# Substitutions in a minibinder against an archaeal adenosylmethionine decarboxylase

Target, adenosylmethionine decarboxylase from a Desulfurococcaceae archaeon: MGEDRVVGKHVFGELYGISDTQPDKLRELLLRAAEVANMHVVDSMVYDRGTVYGAVVLVEESHLAIHVFRGFSYALLDIYTCGDKSTPEEAYEYVVRELKPARYTRSYVDRSSA

Starting minibinder, 78 residues: SNSNLSEAEARALEESVYERLLAKFREYENSERAQDEIIRMAPELHEVMVAGEADRAEVLRRADESLAEARRIAEEDQ

Co-folded model of the target and the binder:
């Protein structure tokens, strides 16, 4: 496995039955999720297009993103990391615990050791 | 599409489709199946609105199909 190992972990899915909120609160939520997952934050941003709003947190070589569809109680959550010691599944479940969706999906793809 | 729409006109069209989906989502509050059919299009529209893919016409066409299917489902659930 040497030092040439490529790390790529992607956890993503859909959240149903969530309440609308504010973009800044989503940003704060993702910052905490990054901390839980042992990810080093580089930058963060929010956006609001009226119909869809969300936040992105940039970590070293990766990101966390959430997109909320206003009025549909529906969100897409996307967490990707190249960090060897990061735990994106824990970040995902942290977000789920805080947003309390009625149901959610979760998919995991590990592209390490391609 | 490769239409002559400006960026502002393209955004207005996207918002119009989103509003139609949302209005029908609320209209079909007593049919979870119809609501789920409508929600299915949210990721597709999101990709057009955010990622800049040149597939706007196709997504809008599929949104119309989803609205029609949701109506059929809602009628069955009545």
């Amino acid at each position: 496995m040497g030092e040439d190992r490529v790390v790529g972990k992607h956890v993503f899915g859909e959240l149903y039955g969530i309440s609308d909120t504010q973009p800044d609160k989503l940003r704060e939520l993702l910052l905490r999720a990054a901390e839980v997952a042992n990810m080093h934050v580089v930058d963060s941003m929010v956006y609001d297009r009226g119909t869809v709003y969300g936040a992105v947190v940039l970590v070293e070589e990766s990101h966390l993103a959430i997109h909320v569809f206003r009025g549909f109680s529906y969100a897409l959550l996307d967490i990707y990391t190249c960090g060897d010691k990061s735990t994106p599944e824990e970040a995902y479940e942290y977000v789920v615990r805080e947003l309390k969706p009625a149901r959610y999906t979760r998919s995991y793809v590990d592209r390490s050791s391609a | 599409s490769n239409s002559n729409l400006s960026e502002a006109e393209a955004r207005a069209l996207e918002e119009s489709v989103y509003e139609r989906l949302l209005a029908k989502f609320r209209e079909y509050e007593n049919s979870e199946r119809a609501q789920d059919e409508i929600i299915r299009m949210a990721p597709e529209l999101h990709e057009v609105m955010v990622a800049g893919e040149a597939d706007r016409a196709e997504v809008l066409r599929r949104a119309d199909e989803s609205l029609a299917e949701a109506r059929r489902i809602a009628e069955e659930d009545q």

The site comprised target strands carrying Tyr16, Val52, Phe69, Tyr74, Leu76 and Arg103, and loops carrying Arg49, Thr51, Arg70, Gly71 and Phe72. Binder helix 1 lay mainly against the loops, and helix 2 mainly against the strands. All structures and outcomes were predicted by modelling, and none was tested experimentally. Each trial altered the parent sequence, meaning the best binder so far, and was compared with it.

## Helix 1 and the target loops

Trial 1 changed tyrosine 18 to histidine and phenylalanine 25 to histidine, and much tighter binding was computed. Like the tyrosine, His18 contacted target Thr51 and Phe72 and hydrogen-bonded to the Arg70 backbone, but it gave up the Phe69 contact and the bond to the Thr51 backbone. His25 stayed against target Phe72.

Elsewhere, binder Glu14 gained a hydrogen bond to target Thr51, and binder Ala42 and Pro43 reached target Phe72 and Phe69, respectively. Binder Met49 lost its backbone hydrogen bond with target Arg49. The smaller rings may have let the helices settle more favorably, although neither substitution could be credited alone. Both were carried forward.

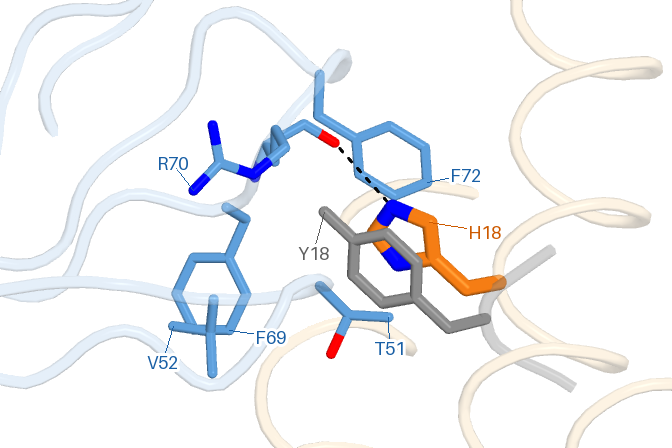
Tyrosine 18 (gray) to histidine (orange), with target Thr51, Val52, Phe69, Arg70 and Phe72 in blue. The close-ups each come from a single predicted structure, whose polar contacts are dashed; the text counts only contacts that most of the models share.

In trial 2, changing glutamate 15 to phenylalanine greatly decreased predicted affinity. The glutamate had only grazed target Thr51, and the variant could not be placed reliably on the target. A bulky ring may have been hard to accommodate beside this loop.

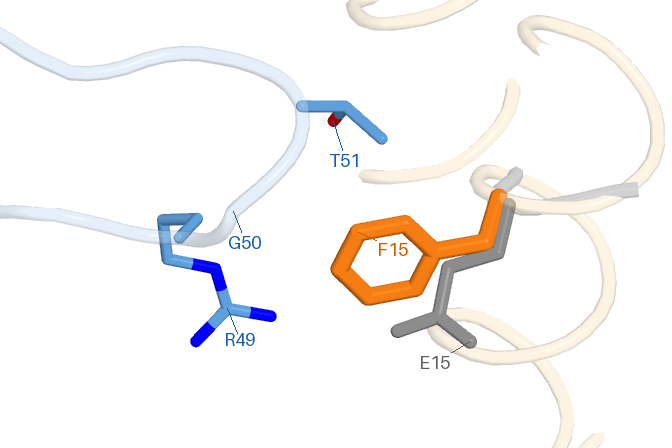
Glutamate 15 to phenylalanine, superimposed on the parent pose near target Arg49, Gly50 and Thr51.

Trial 3 combined glutamate 15 to histidine with isoleucine 39 to arginine, and the modelled grip loosened sharply. No dependable pose emerged. Besides putting another ring near target Thr51, the pair introduced a charge where binder Ile39 had nestled among target Tyr16, Phe72 and Tyr74. Either change could have been responsible.

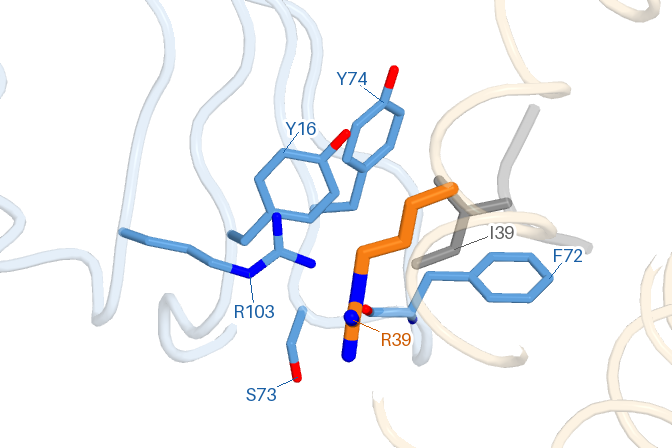
Isoleucine 39 to arginine, superimposed on the parent pose near target Tyr16, Phe72, Ser73, Tyr74 and Arg103.

For glutamate 14 to tyrosine, in trial 4, much weaker binding was computed. The glutamate had rested against target Thr51 and hydrogen-bonded to it, whereas tyrosine made only marginal contact. The ring apparently could not reproduce the carboxylate's polar interaction.

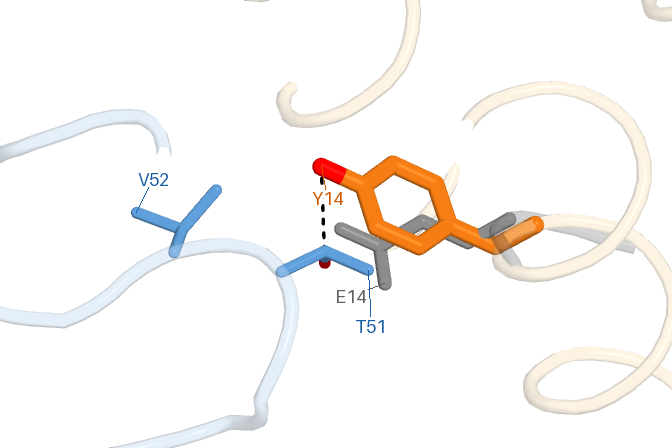
Glutamate 14 to tyrosine, with target Thr51 and Val52.

## The polar contacts and target Phe72

In trial 5, changing aspartate 36 to glutamine greatly lowered predicted affinity. The salt bridge to target Arg103 gave way to packing against target Tyr16, and the binder shifted position. The charge pair had probably helped locate helix 2 in a way that a neutral amide could not.

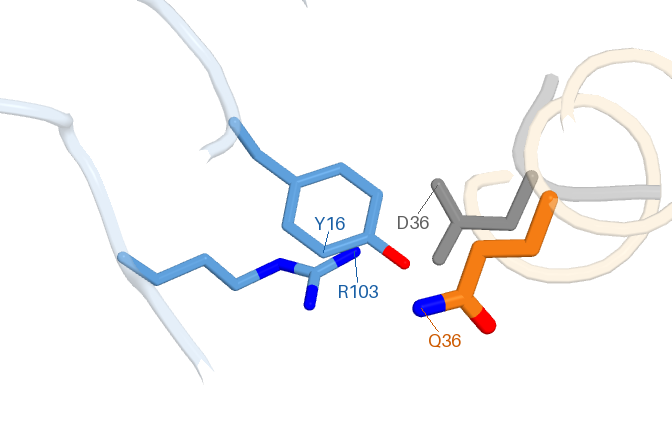
Aspartate 36 to glutamine, with target Tyr16 and Arg103.

Trial 6 changed leucine 21 to tryptophan, and the predicted grip slackened greatly. Leucine had lain against target Phe72, while the variant's placement was uncertain. The much larger indole may not have fitted among the binder side chains already surrounding that ring.

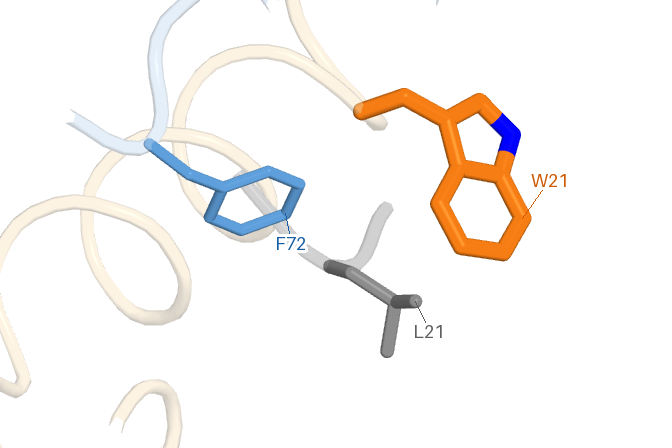
Leucine 21 to tryptophan, superimposed on the parent pose near target Phe72.

For glutamate 15 to serine, in trial 7, tighter binding was computed. Both side chains merely brushed target Thr51, so the contacts did not explain the gain. Together with the phenylalanine and histidine trials, it suggested that a small residue suited this edge. Ser15 joined the parent sequence.

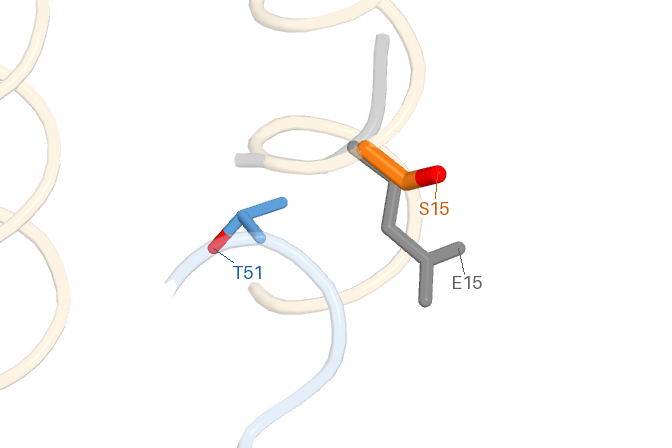
Glutamate 15 to serine, with target Thr51.

## The aromatic surface and its flanking arginines

In trial 8, changing proline 43 to valine increased predicted affinity. Valine kept the contacts with target Phe69 and Tyr74, although neighboring binder Ala42 lost its own with Phe69. Valine may have steadied helix 2 by restoring a backbone amide hydrogen while remaining compact enough for this aromatic surface. Val43 was carried forward.

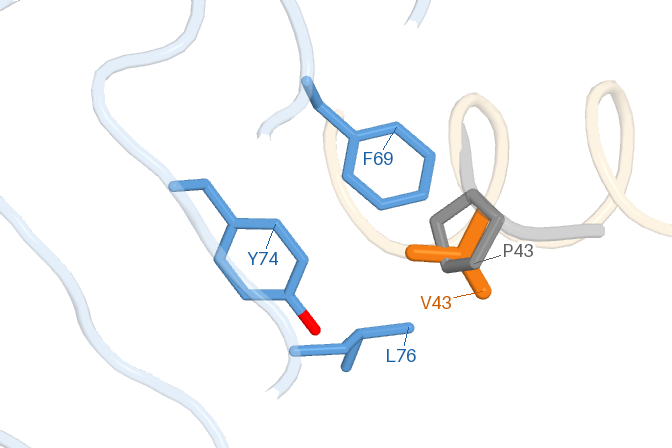
Proline 43 to valine, with target Phe69, Tyr74 and Leu76.

Trial 9 changed glutamate 14 to asparagine, and the modelled grip became far looser. In this parent, the glutamate formed a salt bridge with target Arg49 as well as touching and hydrogen-bonding to Thr51. The variant had no reliable pose, plausibly because asparagine lacked both the charge and the reach to serve these two partners.

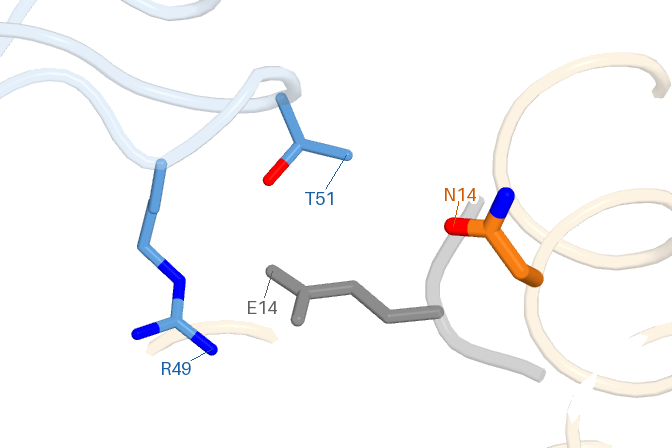
Glutamate 14 to asparagine, superimposed on the parent pose near target Arg49 and Thr51.

For valine 43 to isoleucine, in trial 10, weaker binding was computed. Both residues met target Phe69 and Tyr74, leaving no lost contact to account for the decline. The extra methylene group may have crowded a space that valine already filled.

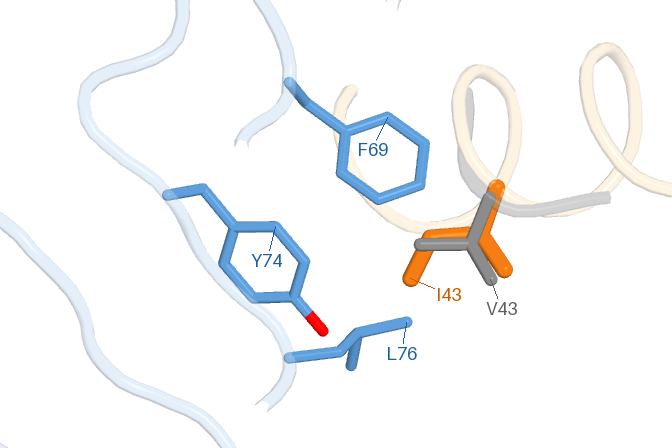
Valine 43 to isoleucine, with target Phe69, Tyr74 and Leu76.

In trial 11, histidine 25 to aspartate together with isoleucine 39 to leucine decreased predicted affinity. Asp25 still touched target Phe72, and Leu39 still met target Tyr16, Phe72 and Tyr74. However, binder Leu21 lost its packing against target Phe72, as did binder Glu32 against target Arg103. Either a carboxylate beside the aromatic ring or the altered branching at position 39 could have disturbed these neighbors.

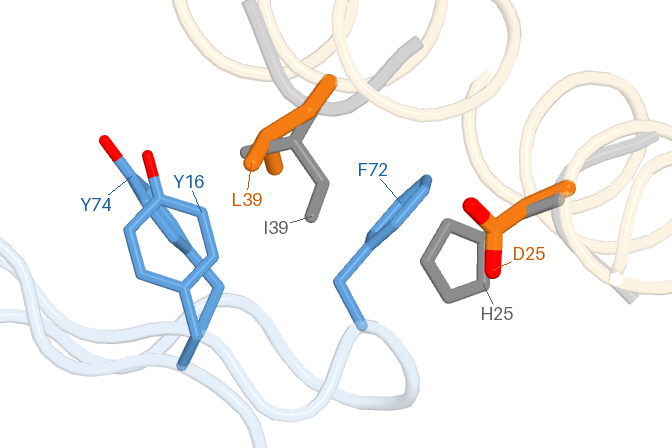
Histidine 25 to aspartate and isoleucine 39 to leucine, with target Tyr16, Phe72 and Tyr74.

Trial 12 paired glutamate 14 to glutamine with glutamate 32 to arginine, and the predicted grip loosened greatly. The glutamates had formed salt bridges with target Arg49 and Arg103, respectively, and the variant could not be positioned with confidence. Neutralizing one charge and reversing the other probably removed both attractions, but their separate costs were unresolved.

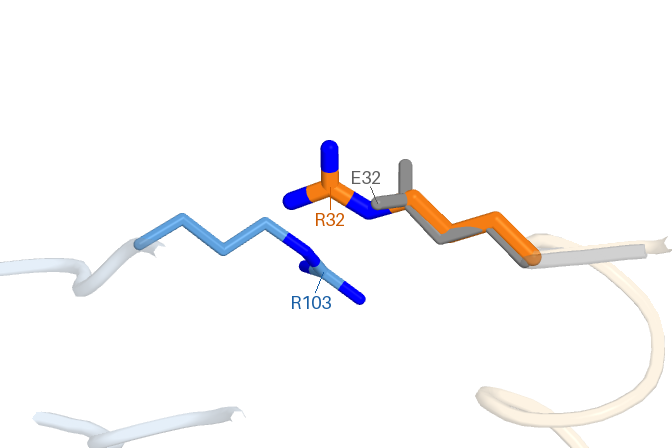
Glutamate 32 to arginine, superimposed on the parent pose near target Arg103.

For histidine 46 to leucine, in trial 13, essentially unaltered binding was computed. Leucine preserved the contacts with target Val52 and Phe69 and added one with Arg49. Either side chain seemed able to cover this largely nonpolar patch, and the parent kept His46.

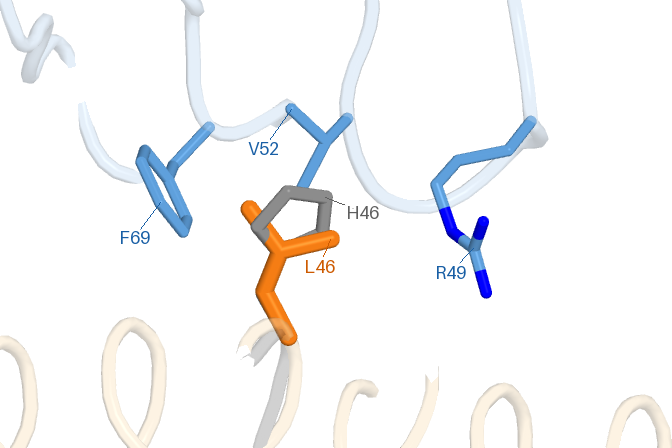
Histidine 46 to leucine, with target Arg49, Val52 and Phe69.

In trial 14, changing isoleucine 38 to leucine did not appreciably alter predicted affinity. Packing against target Phe72 dwindled to a glancing touch, suggesting that this particular contact contributed little. Ile38 was retained.

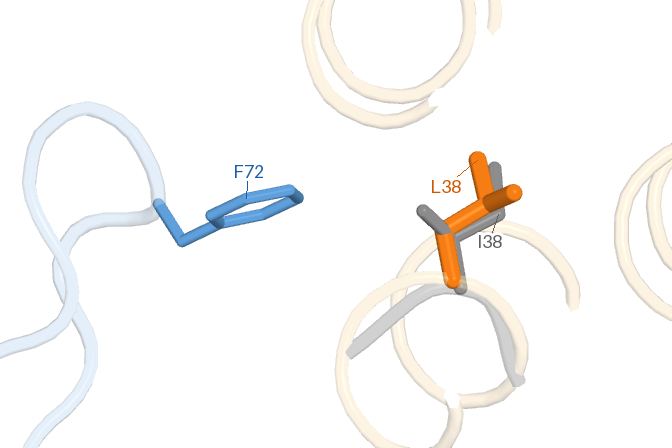
Isoleucine 38 to leucine, with target Phe72.

## The target loop at Arg49 and Thr51

Trial 15 changed glutamate 14 to glycine, and the modelled grip weakened sharply. No trustworthy pose was obtained. Glycine offered no side chain to engage target Arg49 or Thr51, and its flexibility may also have destabilized helix 1.

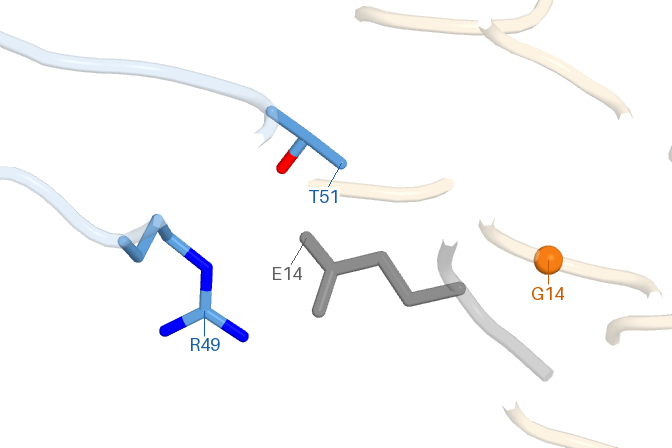
Glutamate 14 to glycine, superimposed on the parent pose near target Arg49 and Thr51.

For glutamate 14 to arginine with leucine 21 to aspartate, in trial 16, far weaker binding was computed. The variant's orientation was uncertain. In the parent pose, the pair would have set a positive charge near target Arg49 and a carboxylate against target Phe72. Both were plausible penalties, and the trial did not separate them.

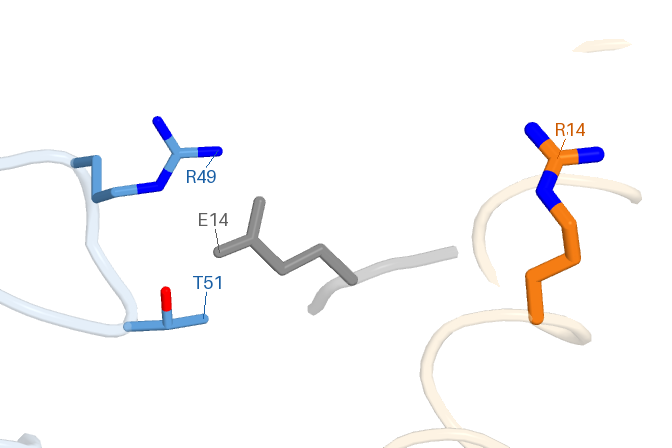
Glutamate 14 to arginine, superimposed on the parent pose near target Arg49 and Thr51.

## The whole interface

The best design came from trial 8 and was predicted to bind far better than the start. It carried glutamate 15 to serine, tyrosine 18 to histidine, phenylalanine 25 to histidine and proline 43 to valine, and its interface was modelled with confidence.

Final minibinder: SNSNLSEAEARALESSVHERLLAKHREYENSERAQDEIIRMAVELHEVMVAGEADRAEVLRRADESLAEARRIAEEDQ

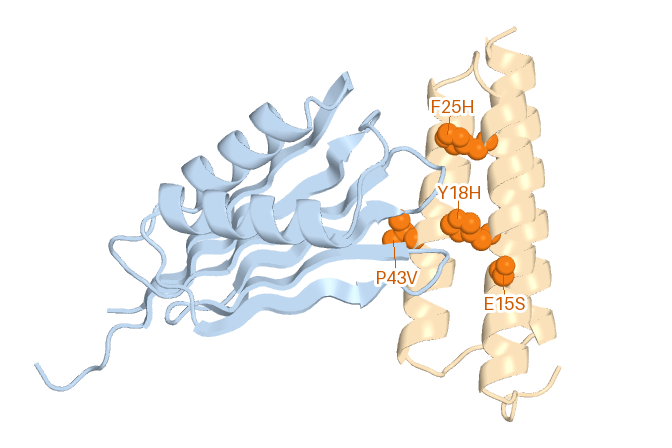
The final complex, with the target pale blue, the binder pale orange and side chains differing from the start as orange spheres.

The predictions favored a binder that surrounded target Phe72 with moderately sized side chains, namely His18, Leu21, Leu22, His25 and Ile39, alongside the small Ala42. Binder His18 also hydrogen-bonded to the target Arg70 backbone. Branched hydrophobic residues covered the target's aromatic strands, with binder Ile39 on Tyr16 and Tyr74 and binder Val43 on Phe69 and Tyr74. Acidic binder residues flanked this patch: Glu14 engaged target Arg49 and Thr51, while Asp36 and Glu32 paired with target Arg103, although Glu32 was never varied alone.

Small serine was preferred at binder position 15, and leucine was tolerated without benefit at 38 and 46. The predictions disfavored removing the carboxylate at 14 or 36, placing large rings at 15 or 21, and enlarging valine to isoleucine at 43. More tentatively, since the evidence came from paired substitutions, they also disfavored charges at 21, 25 and 39, against the target's aromatic rings.